Substitutions in an antibody Fv against a lipocalin-like protein from Bacteroidota

The most distinctive feature of this site is an exposed tryptophan set among acidic residues, so a binder must cover a broad aromatic surface while facing negative charge. The target is a lipocalin-like protein from Bacteroidota, and the sequence shown may be one domain of it.

Target: MKILPFVLVLFLFVSCHSKNDITGNWMMHQVLQSGQDVTADHNPHGDRYIIFKADSTFESGGQPFGKNTGKYSYNATEGTLFLDSDTGPEDNSHWKVTLTKDTMHWQGYGSDWADAFEIINVRE

The binder is an antibody Fv, made of VH and VL, numbered sequentially along each chain.

Starting design: VH: EVQLVQSGAEVKKPGESLRISCKGSGYAFSKHYITWVRQMPGKGLEWMGRINIDDSYTNYSPSFQGHVTISADKSISTAYLQWSSLKASDTAMYYCARGLVFDPFYLLYWGQGTLVTVSS VL: DIQMTQSPSSLSASVGDRVTITCRASQSVGINLNWYQQKPGKAPKLLIYAASRLQSGVPSRFSGSGSGTDFTLTISSLQPEDFATYYCQQSKDFDNWTFGQGTKVEIK

Predicted complex (target, then binder):
């Protein structure tokens, strides 16, 4: 008599994002500008997002702004992010990034508009 | 470099139609807002409205709603401001402008202006 | 509409003077207040955004302050190229921006 016990051991894969991997879909949770919470102005509908793709391109959108695209570079060792925007060089920005599994904290730096901003993004 | 180049000055009579243009270059035009601003002779700046080029959604100042049409043709990187029937009170300088995509709450780039003169 | 009222409407000043221009909103705009400079025959130029942030390339003699309803543009030491008209503008109501009426700064 042939015994064929097929025991399907279902291992639950917990999808762990690396601390060095910012690829994926992110939603803007909170925005500070010069220390003031401006989230209600920068994400009034809760739909502002940014997507980092494996090919080193990004897309962002959601009201009140138009869709932004471009290239990014991320240095996980330094915790630095550069956004090279297709909407022109004044839209370029540099960020200090603290990455956890599901949260990305951005602090703008340099002498441009970004250095006033602190942004909390949450993975979708 | 980001540039907004507007069409040339216009001299028109009351009742005529007009469309003026604003051509963007040096950036992905279809990804951003274009704003129109009026300045009557000797007067201040007035926000007329804007168009989101990506989806063609327009917002008008209540003072201009129904009086002008804002539109765009993203295949040629151009926004338009249009009147179906001009009035003498439409005599003004008209600017197009845009802000930043990540911080769209101010106007950084400005066109050179288009002077529209409407006289009998 | 959020009404923006500038004071004064015009002023005369000498090179080297400290110049102060005020802007009052009819309701709170938070820090969503910008300042523009316009010289005759030219398009406006952004000076200050978010009430107090100096735009890149703008001289440090320009500063902005305030939040809510009361805002100030200051030129610490007026230069010959600063004789212009200055406008405040609120962007709190994203769908209905408004400008102040302008302040003309003239040589005297």
């Amino acid at each position: 008599m042939k015994i064929l016990p097929f025991v399907l051991v279902l291992f639950l894969f917990v999808s762990c994002h690396s601390k060095n991997d910012i690829t994926g879909n992110w939603m803007m949770h909170q925005v500070l500008q010069s220390g003031q919470d401006v989230t209600a102005d920068h994400n009034p509908h809760g739909d502002r997002y940014i997507i980092f793709k494996a090919d080193s391109t990004f897309e962002s959108g959601g009201q009140p702004f138009g869709k932004n695209t471009g290239k990014y570079s991320y240095n996980a060792t330094e915790g630095t992010l550069f956004l090279d925007s297709d909407t022109g060089p004044e839209d370029n920005s540099h960020w200090k990034v603290t990455l956890t599994k599901d949260t990305m904290h951005w602090q703008g730096y340099g002498s441009d508009w970004a250095d006033a901003f602190e942004i909390i993004n949450v993975r979708e | 470099e980001v540039q907004l180049v507007q069409s040339g000055a216009e001299v028109k009579k009351p009742g005529e139609s007009l469309r003026i243009s604003c051509k963007g270059s040096g950036y992905a035009f279809s990804k951003h807002y274009i704003t129109w601003v009026r300045q009557m002779p000797g007067k201040g700046l007035e926000w007329m409205g804007r168009i989101n080029i990506d989806d063609s959604y327009t917002n008008y100042s209540p003072s201009f709603q129904g009086h002008v049409t804002i539109s765009a043709d993203k295949s040629i990187s151009t926004a338009y401001l249009q009147w179906s029937s001009l009035k003498a009170s439409d005599t003004a300088m008209y600017y197009c402008a845009r802000g930043l995509v990540f911080d769209p709450f101010y106007l950084l780039y400005w066109g050179q202006g288009t002077l529209v003169t409407v006289s009998s | 509409d959020i009404q923006m009222t500038q004071s004064p409407s015009s002023l005369s000043a000498s090179v080297g003077d400290r110049v102060t221009i005020t802007c009052r909103a009819s309701q709170s705009v938070g820090i969503n207040l910008n300042w523009y400079q316009q010289k005759p025959g030219k398009a406006p130029k952004l000076l200050i955004y978010a009430a107090s942030r100096l735009q890149s390339g703008v001289p440090s003699r320009f500063s902005g302050s305030g939040s809510g309803t009361d805002f100030t543009l200051t030129i610490s030491s007026l230069q010959p190229e600063d004789f212009a008209t200055y406008y405040c503008q609120q962007s709190k109501d994203f769908d209905n921006w408004t400008f102040g009426q302008g302040t003309k700064v003239e040589i005297k």

The tryptophan is Trp113, and its acidic neighbours include Glu90 and Asp91; Asp41 lies nearer VL. In the starting model, the third VH loop covers Trp113, the first VH loop lies along Asp86 and Thr87, and VL reaches Asp41 and Val38. Structures and binding verdicts alike are computed, the verdicts from how good each predicted interface looks, and nothing here has been measured.

1. The first variant carries two substitutions, V101P in VH and N32S in VL. VH Val101 packs against target Gly66, Asn68, Thr87 and Asp91, and its backbone hydrogen-bonds to Asp91. VL Asn32 hydrogen-bonds to Asp41. Together, V101P and N32S are predicted to be a loss for binding, so the starting design remains the working design. Pro101 keeps only Thr87 and Asp91 and loses the backbone bond, while Ser32 still bonds to Asp41. Proline's restricted backbone may contribute, but the pairing prevents assigning the loss to either change.

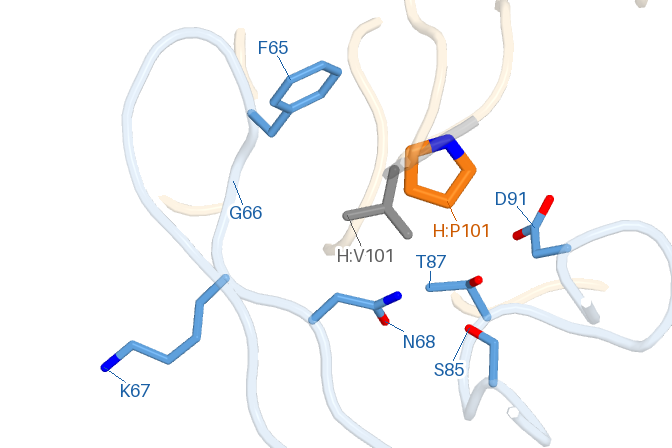
VH V101P, with the old side chain in gray, the new one in orange and target residues, including Asn68, Thr87 and Asp91, in blue. Dashes in these pictures mark polar contacts in a single prediction; the text follows the consensus of the predictions, so the two can differ.

2. The next substitution is F102H in VH. Phe102 packs against target Phe58, Asn68, Leu83 and Trp113. If F102H were made, binding of this binder to the target would probably be untouched, and the working design keeps Phe102. In the model, His102 retains Asn68 and Trp113, loses Phe58 and Leu83, and hydrogen-bonds to Asn68 and to the backbone of Asp91. These polar contacts may offset the lost hydrophobic ones.

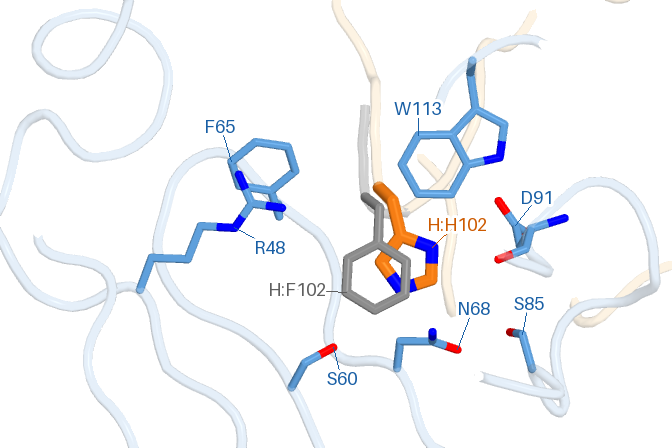
VH F102H beside target Asn68, Asp91 and Trp113.

3. F105H changes another VH aromatic. Phe105 packs against target Asp41, His42 and Pro64. I'd call F105H neutral for binding the target, as far as the prediction goes, and it is not carried forward. His105 stays on Asp41 and His42, exchanges Pro64 for Phe65, and gains a hydrogen bond to the backbone of Asp41. Histidine keeps an aromatic ring here, which may be why little changes.

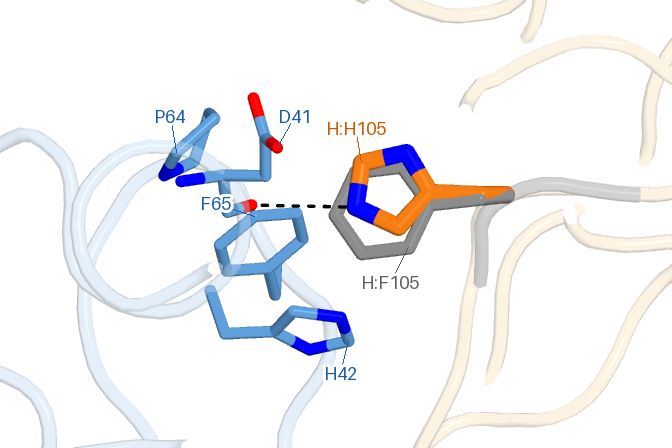
VH F105H beside target Asp41, His42, Pro64 and Phe65.

4. L100T falls at the tryptophan itself. VH Leu100 packs against target Glu90, Asp91 and Trp113. Where L100T is made, this binder's predicted affinity slips by a large margin, and Leu100 stays. Thr100 keeps only a marginal contact with Asp91, and nearby VH Arg98 loses its hydrogen bond to the backbone of Thr87. Threonine is smaller and more polar than leucine, so it probably covers Trp113 poorly.

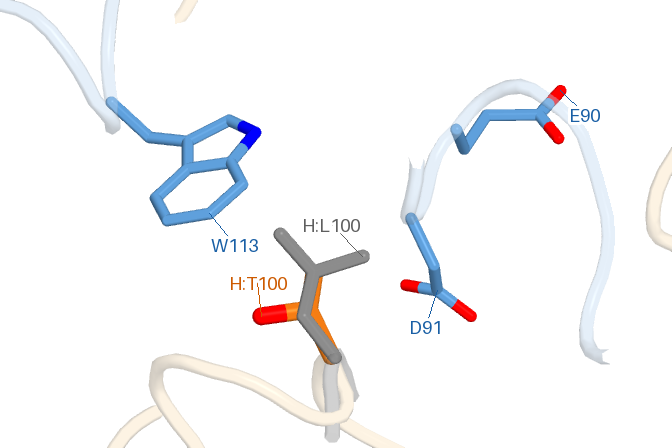
VH L100T beside target Glu90, Asp91 and Trp113.

5. L100P tests the same position with a different side chain; the contacts at stake are again Glu90, Asp91 and Trp113. L100P is predicted to be a plain loss for binding, and the working design is unchanged. Pro100, too, is left with a slight touch on Asp91, and VH Leu108 moves off Glu90. Proline is nonpolar but smaller than leucine, so lost coverage is again the likely reason.

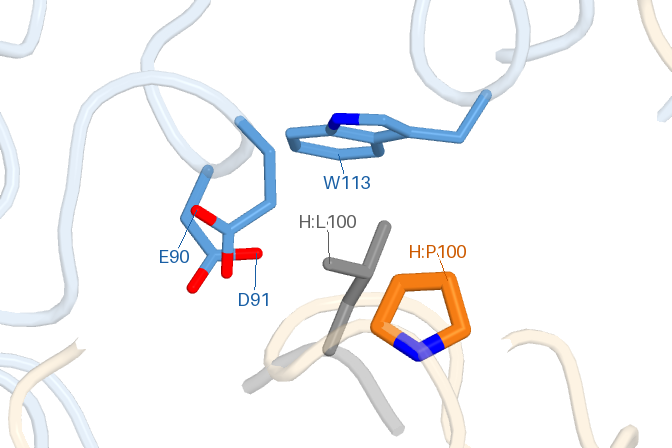
VH L100P beside target Glu90, Asp91 and Trp113.

6. This variant combines two VH substitutions, A28K and V101L. Ala28 packs against target Asp86 and shares a backbone-to-backbone hydrogen bond with it; Val101 has the contacts described in the first variant. If A28K and V101L were made together, binding of this binder to the target would probably be improved, and both enter the working design. Lys28 packs against Asp86 and Thr87, its backbone now bonding to that of Thr87. Leu101 packs against Asn68 and Thr87 and keeps its backbone bond to Asp91. Lysine's positive charge suits a site near Asp86, but the two contributions cannot be separated here.

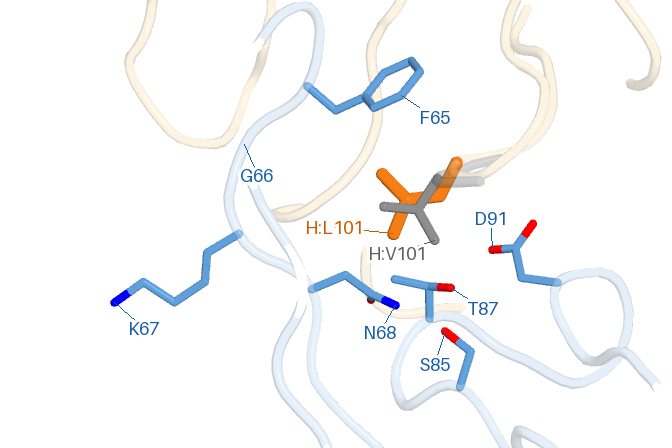
VH V101L beside target Gly66, Asn68, Thr87 and Asp91.

7. L100E returns to the tryptophan. In the working design, VH Leu100 packs against target Glu90 and Trp113. I'd call L100E a loser for binding the target, with a large predicted drop, and Leu100 is retained. The model does not settle on a reliable placement for this variant, so there are no new contacts to interpret. Glutamate would bring negative charge toward Glu90 and Asp91, and repulsion is a likely cause.

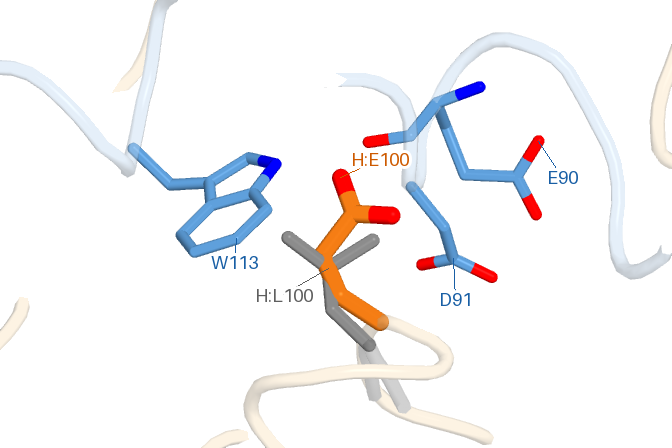
VH L100E laid onto the earlier design's pose, beside target Glu90, Asp91 and Trp113.

8. Y109N lies at the edge of the third VH loop, where Tyr109 makes only a marginal contact with target Glu90. Where Y109N is made, this binder's predicted affinity slips far, and Tyr109 stays. Asn109 has the same marginal contact. Elsewhere, VH Lys31 loses a hydrogen bond to the backbone of Lys67, and Phe102 leaves Asp91. These changes do not readily explain so large a drop.

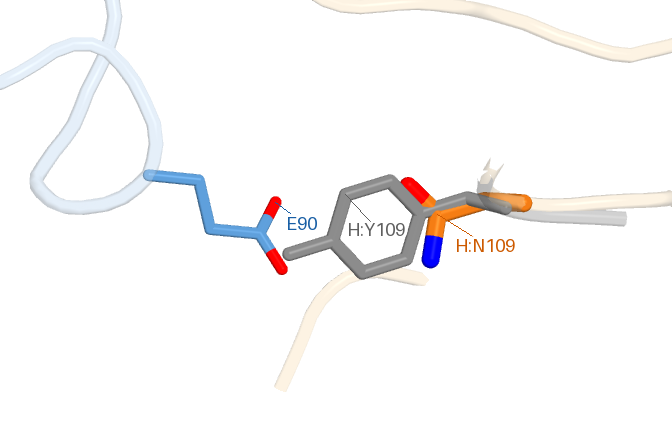
VH Y109N beside target Glu90.

9. F105Y revisits VH Phe105, which in the working design packs against target Asp41 and His42. F105Y is predicted to be a loss for binding and is not adopted. Yet Tyr105 keeps both contacts, adds Phe65, and hydrogen-bonds to the backbone of Asp41. Phe102 shifts as well, leaving Asn68 and Asp91 for Met28, Phe117 and Ile119. The contacts do not explain the loss.

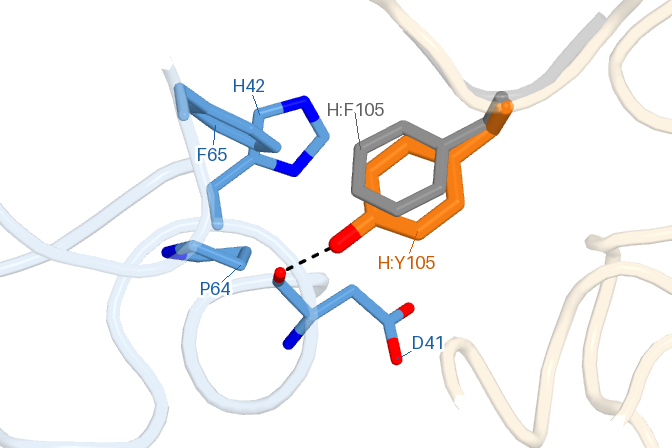
VH F105Y beside target Asp41, His42, Pro64 and Phe65.

10. N32D is a VL substitution. Asn32 hydrogen-bonds to target Asp41, which also forms a salt bridge with VL Lys92. If N32D were made, binding of this binder to the target would probably be compromised, and Asn32 remains. Asp32 places a like charge close to Asp41, and the Lys92 salt bridge disappears from the model. Repulsion between the two acids is the likely reason.

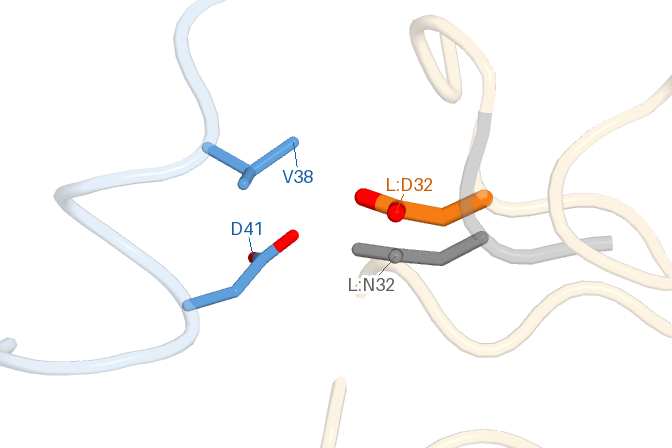
VL N32D beside target Val38 and Asp41.

11. K31Q changes the first VH loop. Lys31 packs against target Lys67 and Thr87 and hydrogen-bonds to the backbone of Lys67. I'd call K31Q a winner for binding the target, on the prediction, and it joins the working design. Gln31 keeps that hydrogen bond and the Thr87 contact and adds a hydrogen bond to Thr69. Arg98 also gains a salt bridge with Asp91. Removing a positive charge beside Lys67 probably helps.

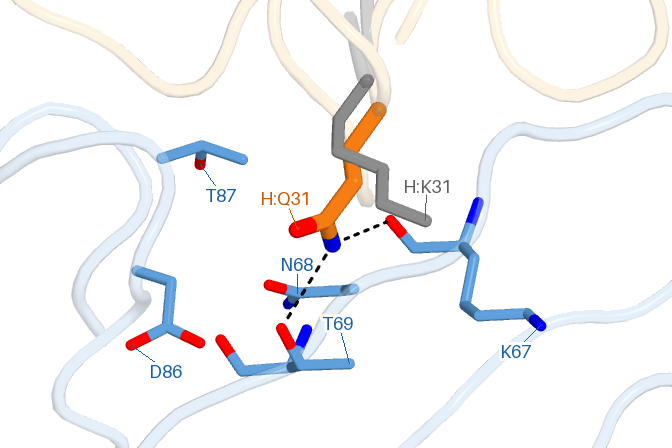
VH K31Q beside target Lys67, Thr69 and Thr87.

12. K92D reverses a charge in VL, where Lys92 forms a salt bridge with target Asp41. Where K92D is made, this binder's predicted affinity slips, and Lys92 is kept. Asp92 sits near Asp41 with the same charge, so an attraction probably becomes a repulsion.

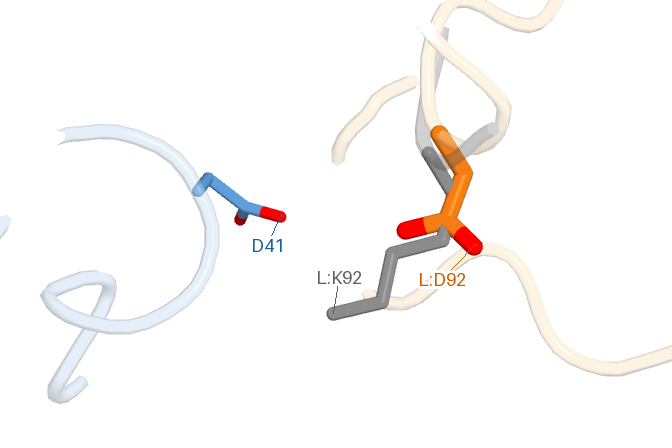
VL K92D beside target Asp41.

13. K28S isolates a position previously changed as part of a pair. VH Lys28 packs against target Asp86 and Thr87 and now forms a salt bridge with Asp86. K28S is predicted to be binding-neutral, and the working design keeps Lys28. Ser28 gives up Asp86 but packs against Thr87 and bonds to it backbone to backbone, which may compensate for the lost salt bridge.

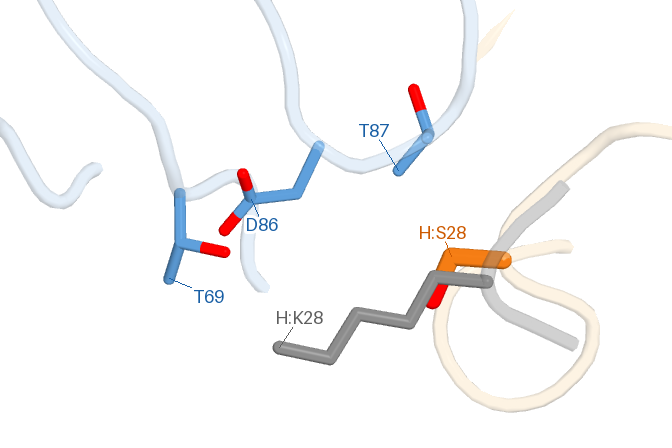
VH K28S beside target Thr69, Asp86 and Thr87.

14. I31D alters the first VL loop, where Ile31 packs against target Gln33, Gln36 and Val38. If I31D were made, binding of this binder to the target would probably be badly compromised, and Ile31 stays. Asp31 retains only a slight touch on Gln36, and VH Arg98 loses its salt bridge with Asp91. A charged side chain is a poor replacement for a hydrophobic one against Val38.

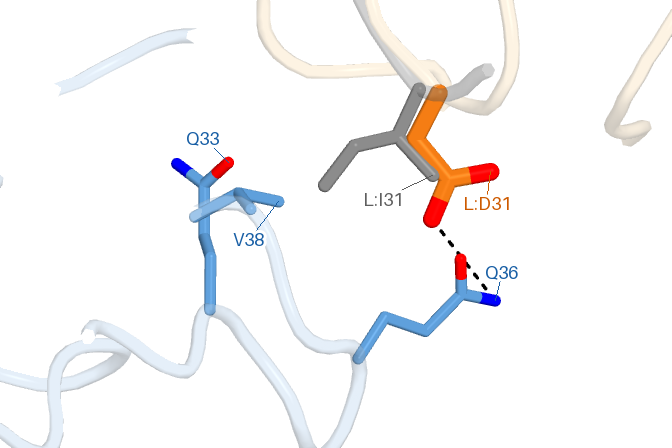
VL I31D beside target Gln33, Gln36 and Val38.

15. Y33L removes an aromatic from the first VH loop. Tyr33 packs against target Phe65 and hydrogen-bonds to the backbone of Pro64 and Phe65. I'd call Y33L a winner for binding the target, again as a prediction, and it is carried forward. Leu33 itself makes only slight contact with Pro64 and Gly66. However, VH Asn52 now hydrogen-bonds to the backbone of Phe65, and Phe102 reaches His42. Asn52 may replace part of what Tyr33 supplied, though the contacts do not fully account for the gain.

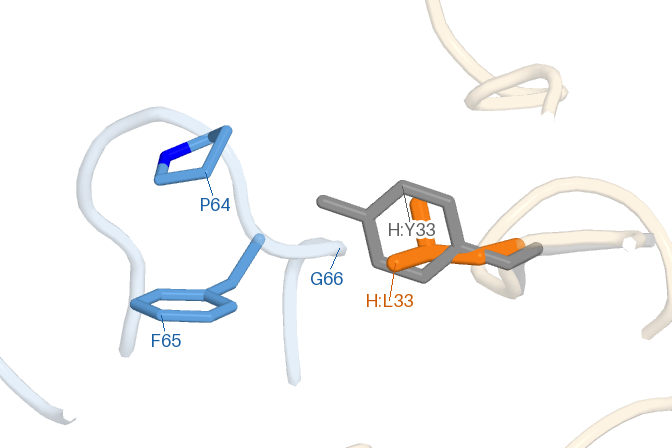
VH Y33L beside target Pro64, Phe65 and Gly66.

The best design overall is this last one, carrying A28K, K31Q, Y33L and V101L in VH and an unchanged VL. It is predicted to bind far better than the starting design.

Final design: VH: EVQLVQSGAEVKKPGESLRISCKGSGYKFSQHLITWVRQMPGKGLEWMGRINIDDSYTNYSPSFQGHVTISADKSISTAYLQWSSLKASDTAMYYCARGLLFDPFYLLYWGQGTLVTVSS VL: DIQMTQSPSSLSASVGDRVTITCRASQSVGINLNWYQQKPGKAPKLLIYAASRLQSGVPSRFSGSGSGTDFTLTISSLQPEDFATYYCQQSKDFDNWTFGQGTKVEIK

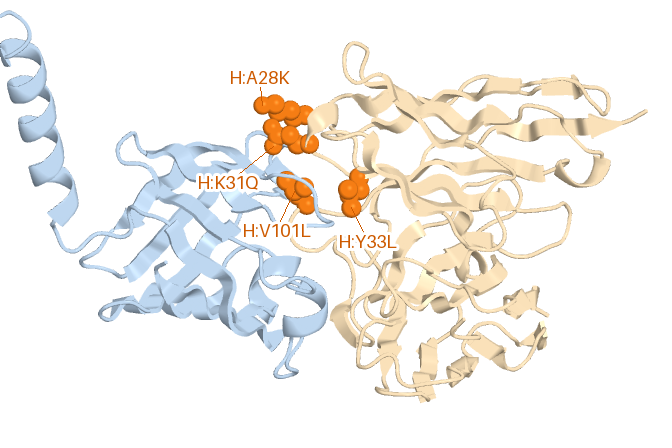
The whole final complex, with the target in pale blue, the binder in pale orange and the side chains that differ from the start as orange spheres.

What this target wants from a binder, as far as the predictions show, is a hydrophobic centre with charge placed carefully around it. They favor leucine at VH 100 over Trp113, since threonine, proline and glutamate all lose there. At VH 101 leucine arrives with a gain and proline with a loss, but each came with a second change, so that preference is tentative. Phenylalanine serves well at VH 102 and 105; histidine looks equivalent at both in the starting design, while tyrosine at 105 costs binding for no clear reason. Tyr109 is worth keeping, also without a clear explanation.

Around this centre, the predictions favor neutral, polar glutamine over lysine at VH 31, near Lys67, and leucine over tyrosine at VH 33. Lysine and serine look interchangeable at VH 28. In VL, they favor a hydrophobic residue at 31 against Val38, and asparagine at 32 and lysine at 92 facing Asp41. Above all, they advise against placing acids opposite Asp41 or beside Glu90 and Asp91.